Mutating a nanobody against UPF0102 protein A3J85_06385

The target was UPF0102 protein A3J85_06385 from Desulfobacteraceae.

Target sequence: MPDDRKFLGREGESAALEFLQTHGFKILETNFRTRAAEIDMIAKDHETLCFIEVKTRRSIKKGLPKESVTPSKQHKIILGASFYLKKHRLLESRIRFDVIEVFEKEGRFEFNLIKNAFQAG

Starting nanobody: QVQLQESGGGLVQPGGSLRLSCAASGLTSDIVAMGWFRQAPGKEREFVAMIVWLGNFTDYADSVKGRFTISRDNGKNTVYLQMDSLKPEDTAVYYCAALLVDDDDLDSDDYKTSWGQGTQVTVSS

Computed backbone of the complex, before any changes:
């Protein structure tokens, strides 16, 4: 039985994917998994290889303007990216870590793309 | 595979310092991260620190933040753990670990961990 958060997360991720495509991103992979980490989307923004975290929110009721990716989660994403780059022999690539926030409002999704939300070093 | 050689353990007084080293040899091209774990008697092995090759990003267990520093020799696959302000609760066997891409490739298990033999750190009270 699907959890409401899980159901909205899947629709939010699909909507985020379409948003990125209409904004010039070329999607290379979704849900890249290792035992240590999952990367929601891997995409190119022109020549930059982007590792993208999708943050889905059902409401803006919390009063906080945005949620940053925690240091622990940043660590996991960076480790996952290292595996991806090594596995695909892309270590010389220009890379970036992005966050896309997905908000549900009146049956529609709104997006906030935060490019270069954190750095590996 | 990859062989890990630790060094630098020993006996030290509380408040003292030690520097652990771990050198990786063998098929090191698949390493994506190296780090340190520790195991005190009767306890489970616990994470201490890690450095990811990508960007030399570092991460630490809360119990050692501000006291321990992990670093890497970029010309070699050697990592160091500088351990300052040592406490009796830091007493443990410290194990070097390396995370590697697994070319045997099952999608659900993308990496392997290689372990060193361990080095004893004792902080006498």
């Amino acid at each position: 039985m699907p959890d409401d958060r899980k159901f909205l997360g899947r629709e939010g991720e699909s909507a985020a994917l379409e948003f990125l495509q209409t904004h010039g991103f070329k999607i290379l992979e979704t849900n890249f998994r290792t035992r240590a980490a999952e990367i929601d989307m891997i995409a190119k923004d022109h020549e930059t290889l982007c590792f993208i975290e999708v943050k889905t929110r059902r409401s803006i009721k919390k009063g906080l303007p945005k949620e940053s990716v925690t240091p622990s989660k940043q660590h996991k994403i960076i480790l996952g990216a290292s595996f991806y780059l090594k596995k695909h022999r892309l270590l010389e690539s220009r890379i970036r870590f992005d966050v896309i926030e997905v908000f549900e409002k009146e049956g529609r999704f709104e997006f906030n793309l935060i490019k270069n939300a954190f750095q590996a070093g | 595979q990859v062989q890990l050689q630790e060094s630098g353990g020993g006996l030290v007084q509380p408040g003292g310092s030690l520097r652990l080293s771990c050198a990786a040899s063998g098929l090191t091209s698949d390493i994506v991260a190296m780090g340190w774990f520790r195991q005190a008697p009767g306890k489970e092995r616990e994470f201490v620190a890690m450095i990811v090759w990508l960007g030399n990003f570092t991460d630490y267990a809360d119990s050692v933040k501000g006291r321990f520093t992990i670093s890497r020799d970029n010309g070699k696959n050697t990592v160091y753990l500088q351990m300052d302000s040592l406490k009796p609760e830091d007493t443990a066997v410290y194990y070097c670990a390396a995370l590697l891409v697994d070319d045997d490739d099952l999608d659900s298990d993308d990496y392997k961990t290689s372990w060193g033999q361990g080095t004893q750190v004792t902080v006498s009270s």

Every structure and binding verdict here is a prediction from a modelled interface, not a measurement.

The first design changed Asp105 to Ser in CDR3 (numbering is sequential along each chain). Under this mutation, the interface was predicted to become neither stronger nor weaker. The aspartate had only grazed target Lys87, and the serine made no lasting contact, so there seemed little to lose. The starting nanobody remained the incumbent, the best design so far.

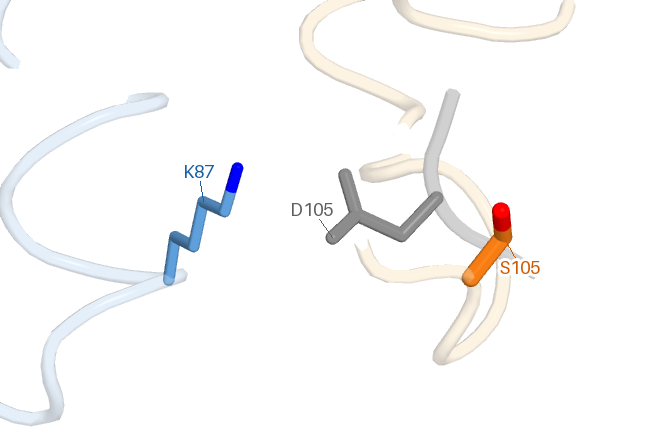
Asp105 to Ser near target Lys87, with the old side chain in gray, the new one in orange and the target in blue. In every panel, a dashed line is a polar contact in that particular model; the discussion ignores those that don't recur across predictions.

The second design combined Val52 to Ile, Asp105 to Ala and Tyr111 to Met. The prediction was a better binder, and it became the incumbent. In CDR2, Val52 had reached only target Leu79, while isoleucine, one carbon larger, also reached His75 and Ile78 on the same helix. In CDR3, Tyr111 had rested against target Arg35, Ala36 and Phe83. The flexible methionine lay against target Thr34, Leu79 and Phe83, with a backbone hydrogen bond to Arg35. Ala105 made no steady contact, and binder Val32 lost touch with target Phe83. Better nonpolar packing plausibly helped, though no single mutation could take the credit.

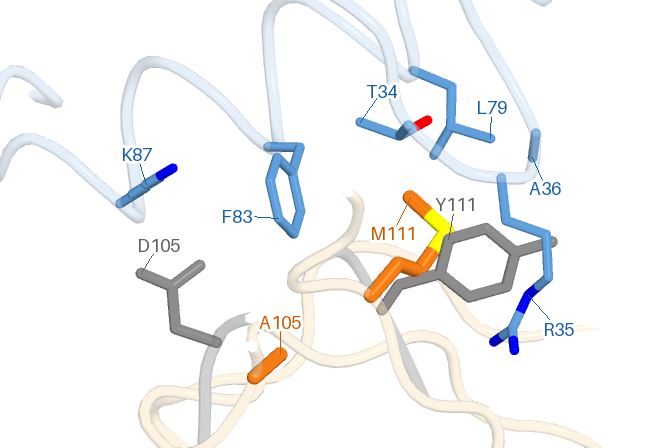
Tyr111 to Met and Asp105 to Ala, with target Thr34, Arg35, Leu79, Phe83 and Lys87.

Next came Asp30 to Trp, Ile52 to Val and Thr113 to Trp. For predicted binding, these were very harmful, and the incumbent stayed. Binder Asp30 had only brushed target Lys86, and binder Thr113 had no steady partner. Shortening residue 52 may have cost helix packing, and the bulky tryptophans may have fitted poorly, but the complex could not be modelled reliably enough to tell.

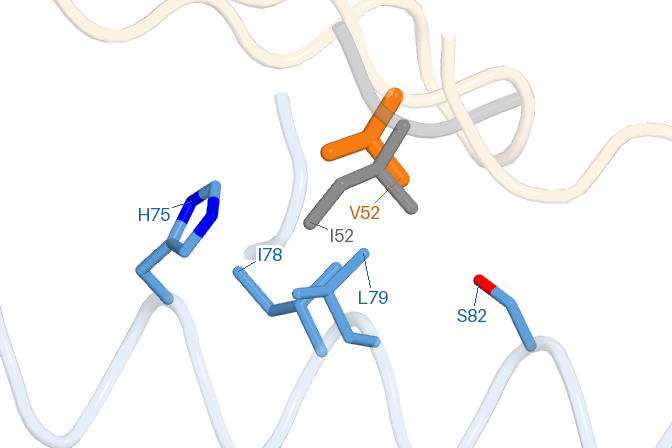
Ile52 to Val, with target His75, Ile78, Leu79 and Ser82.

Under Ile52 to Val, Asp110 to Ser and Met111 to Val, the interface was predicted to weaken. Val52 again reached only target Leu79. Asp110 had leaned on target Phe83 and formed a salt bridge with Lys87, and serine did neither. Val111 kept target Thr34 and Phe83 but lost Leu79 and the backbone bond to Arg35. Binder Val32 regained target Phe83, which apparently could not make up for three smaller side chains. None was kept.

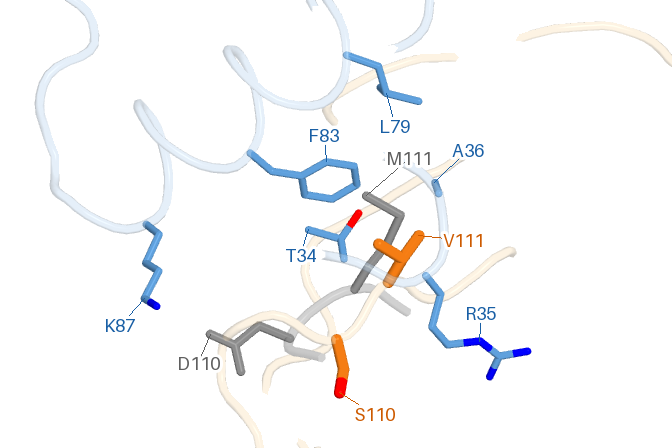
Met111 to Val and Asp110 to Ser, with target Thr34, Arg35, Leu79, Phe83 and Lys87.

The design with Asp30 to Pro, Leu54 to Ile and Leu100 to Val was modelled as a far worse binder and was dropped. It gave no dependable pose. Binder residues 30 and 100 had been marginal contacts, but Leu54 had nestled among target Ile78, Ala81, Ser82, Leu85 and Ile95. Isoleucine branches closer to the backbone and might have suited that patch less well, although proline could also have distorted CDR1.

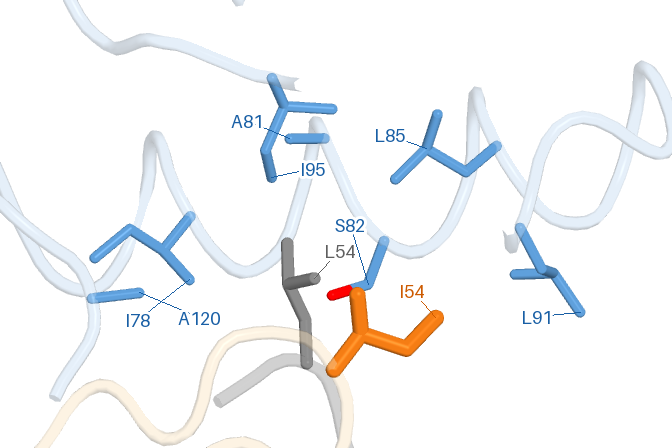
Leu54 to Ile, with target Ile78, Ala81, Ser82, Leu85 and Ile95.

The sixth design carried Ile52 to Asn, Phe57 to His and Asp109 to Leu. These did severe harm to predicted binding and were discarded. Binder Ile52 and Phe57 had both covered target His75 and Ile78, while binder Asp109 had hydrogen bonded to the backbone of target Arg35. The new contacts were uncertain, but asparagine is a polar substitute for a greasy residue, and a leucine side chain cannot accept a hydrogen bond.

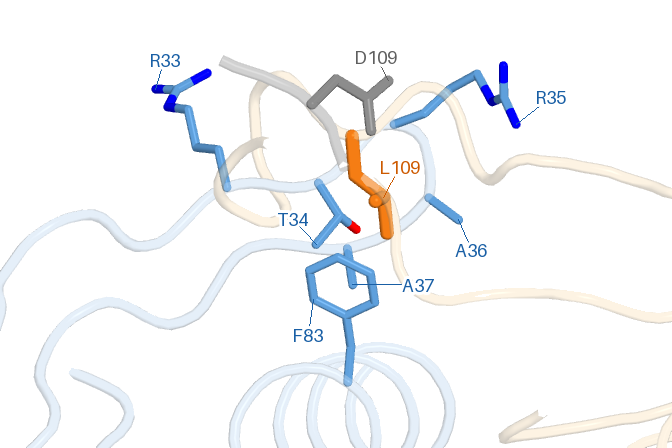
Asp109 to Leu laid onto the earlier design's pose, with target Thr34, Arg35, Ala36 and Phe83.

With Val32 to Thr, Asp59 to Ser and Asp110 to Thr, the modelled interface became weaker, leaving the incumbent in place. Thr32 kept target Lys86 but lost Ser82. Ser59 preserved the aspartate's packing and hydrogen bond with target His75. Thr110 gave up target Phe83 and Lys87, and binder Met111 slipped off target Thr34. Those combined losses seemed a likelier cause than the change at 59.

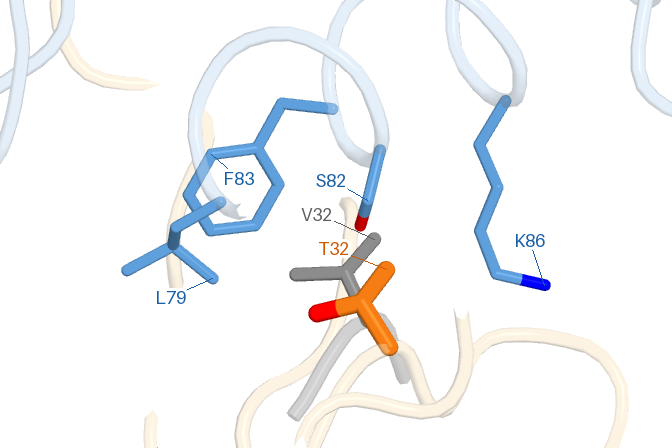
Val32 to Thr, with target Leu79, Ser82, Phe83 and Lys86.

Ile31 to Val, Leu100 to Tyr and Asp109 to Tyr together were predicted to be a neutral change, and were not carried forward. Binder residue 31 still skimmed target Lys86, and Tyr100 found no steady partner. Tyr109 exchanged target Arg35 for a hydrogen bond to Glu29 and packing against Phe32 and Phe83, while binder Ser108 gained a backbone hydrogen bond to target Lys87. The new contacts may simply have balanced the old.

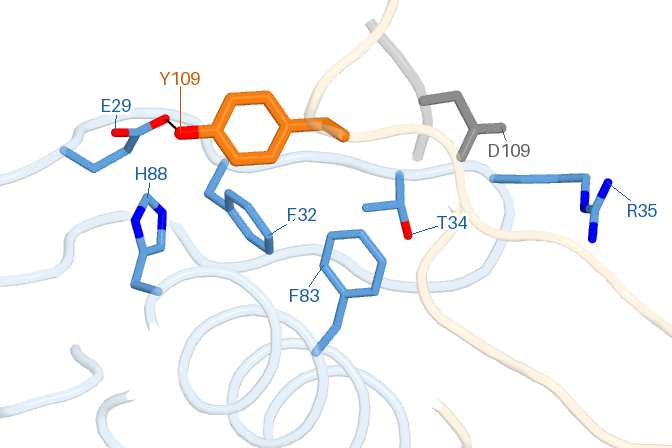
Asp109 to Tyr, with target Glu29, Phe32, Arg35 and Phe83.

The ninth design made one mutation, Phe57 to Ser. For predicted binding it was beneficial, and this design became the incumbent. The phenyl ring had rested on target His75 and Ile78. Serine still touched Ile78 and hydrogen bonded to His75, while binder Asp59 lost its own bond to that histidine. The gain belonged to this mutation, perhaps because a small hydroxyl side chain fitted beside the histidine more comfortably than a ring.

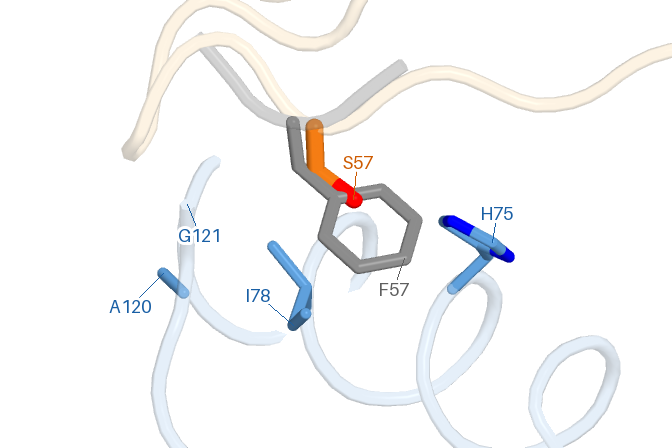
Phe57 to Ser, with target His75, Ile78, Ala120 and Gly121.

Under Ile52 to Lys, Val101 to Phe and Thr113 to Asp, the interface was expected to become much weaker, and the incumbent held. No trustworthy arrangement emerged. Lysine would have brought a charge against target Ile78 and Leu79, and phenylalanine may have crowded the space valine filled among target Phe83, Lys86 and Lys87. Binder Thr113 had only grazed target Arg35.

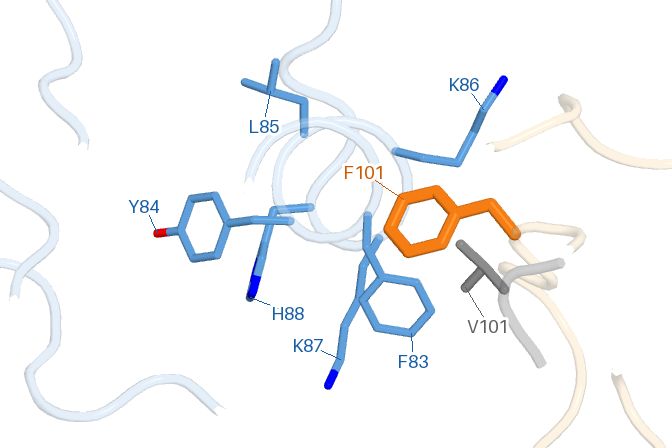
Val101 to Phe laid onto the earlier design's pose, with target Phe83, Lys86 and Lys87.

The next design had Leu99 to Tyr, Leu106 to Asp and Asp110 to Gly. It was computed to be a better binder and took over as incumbent. Tyr99 lay against target Leu79, as leucine had, and Asp106 lost a faint contact with target Lys87. Gly110 gave up the salt bridge to that lysine and most of the contact with target Phe83. Meanwhile, binder Asp109 gained packing against target Thr34, and binder Met111 against target Arg35, though binder Ser57 lost its bond to target His75. Glycine's flexibility might have let its neighbours settle closer, but its effect was not isolated.

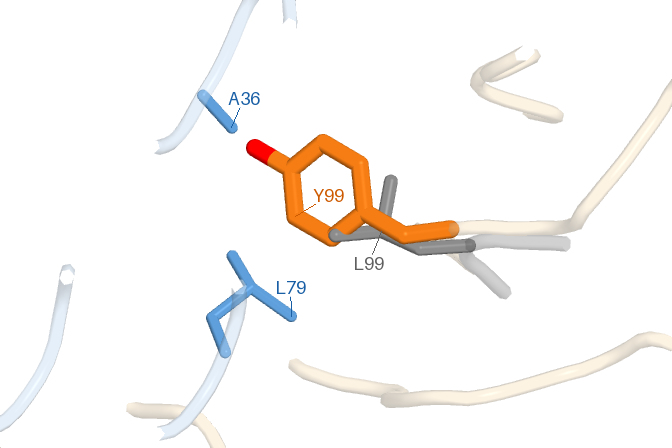
Leu99 to Tyr, with target Ala36 and Leu79.

Ile52 to Glu, Tyr99 to Ser and Asp109 to Phe followed. They were very damaging to predicted binding, gave no reliable pose and were not kept. Glutamate at 52 and a short serine at 99 probably covered target Leu79 poorly. Phenylalanine also could not reproduce the aspartate's salt bridge and hydrogen bond with target Arg35, although tyrosine had been tolerated at 109 in an earlier combination.

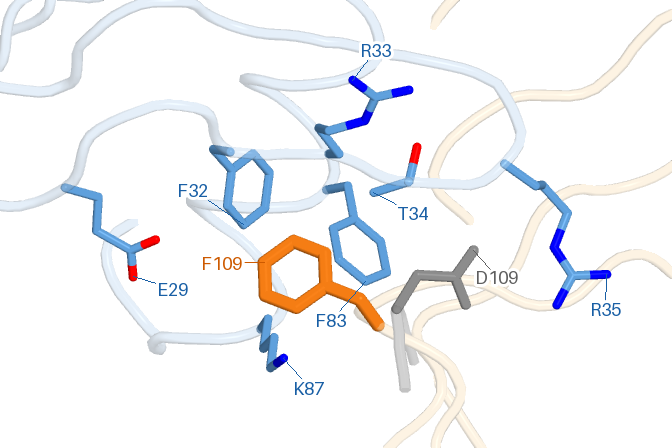
Asp109 to Phe laid onto the earlier design's pose, with target Phe32, Thr34, Arg35 and Phe83.

Under Leu54 to Ile, Thr58 to Ala and Met111 to Asp, the predicted interface became weaker, and the incumbent stayed. Leu54 had touched target Ile78, Ala81, Ser82, Leu85, Ile95 and Ala120, of which isoleucine kept only Ser82. Binder residue 58 remained marginal. Asp111 retained methionine's packing partners and bonded to the backbone of target Arg35 and Ala36, but binder Asp109 lost its bond to the Arg35 backbone. The vacated hydrophobic patch was the likeliest cause, though not a proven one.

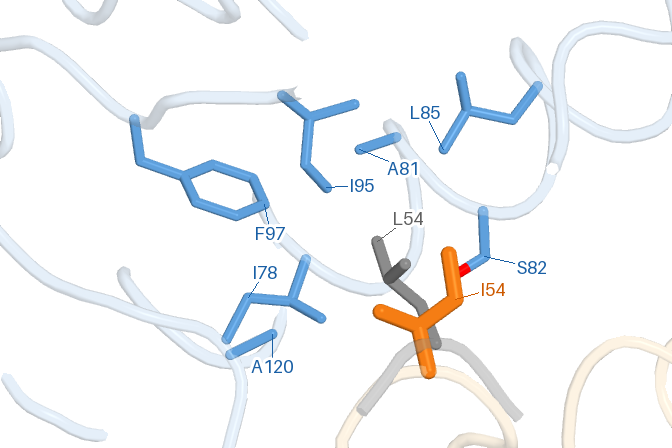
Leu54 to Ile, with target Ile78, Ala81, Ser82, Leu85, Ile95 and Ala120.

For Ser29 to Asp, Asp103 to Leu and Ala105 to Ser, the prediction was a neutral change, so they were set aside. Binder residue 29 kept its backbone hydrogen bond to target Lys86, a bond that need not depend on the side chain. Leu103 gained only a glancing contact with target Lys87, and binder residue 105 still had no steady partner.

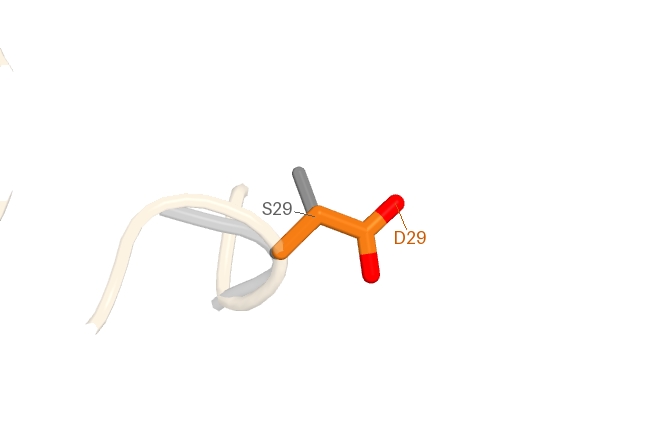
Ser29 to Asp, with no target residue close enough to be drawn.

Another design changed only Leu54 to Phe. For predicted binding this was harmful, and leucine was retained. The ring still reached target Ser82, Leu85, Ile95 and Ala120 but lost Ile78 and Ala81, and binder Val32 came away from target Phe83. Both side chains are hydrophobic, which suggested that shape mattered here too.

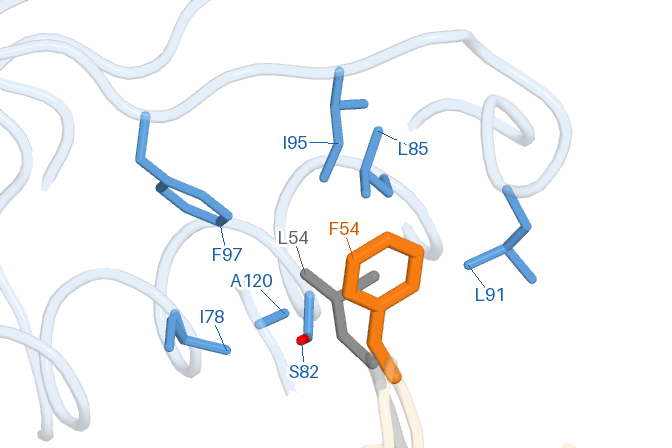
Leu54 to Phe, with target Ile78, Ser82, Leu85, Ile95 and Ala120.

The best design overall was the eleventh, predicted to bind far better than the start through a confidently modelled interface. It carried Val52 to Ile, Phe57 to Ser, Leu99 to Tyr, Asp105 to Ala, Leu106 to Asp, Asp110 to Gly and Tyr111 to Met.

Final nanobody: QVQLQESGGGLVQPGGSLRLSCAASGLTSDIVAMGWFRQAPGKEREFVAMIIWLGNSTDYADSVKGRFTISRDNGKNTVYLQMDSLKPEDTAVYYCAAYLVDDDADDSDGMKTSWGQGTQVTVSS

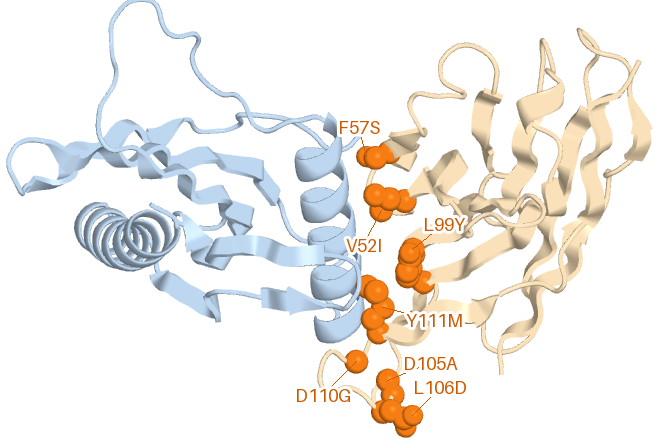
The whole final complex, with the target in pale blue, the binder in pale orange and the side chains that differ from the start as orange spheres.

The predictions favored well-fitted, mostly nonpolar cover along the target helix from His75 to Lys87. On the binder, that meant leucine at 54, isoleucine at 52, valines at 32 and 101, and tyrosine or leucine at 99 over target Leu79. Binder position 57 did better with a small polar serine, which ended up touching target Ile78 and bonding to the backbone of Gly121. At target Thr34 and Arg35, the favored binder had Asp109 supplying a salt bridge and hydrogen bond, and Met111 reaching across to target Phe83, with glycine between them. Binder positions 103 and 105 appeared to matter little.

The clearest thing to avoid was reshaping binder Leu54, since phenylalanine lowered predicted binding by itself and both isoleucine designs also lost ground. Designs that made residue 52 smaller, polar or charged, or residue 101 bulky, were disfavored too, although those mutations always came with others.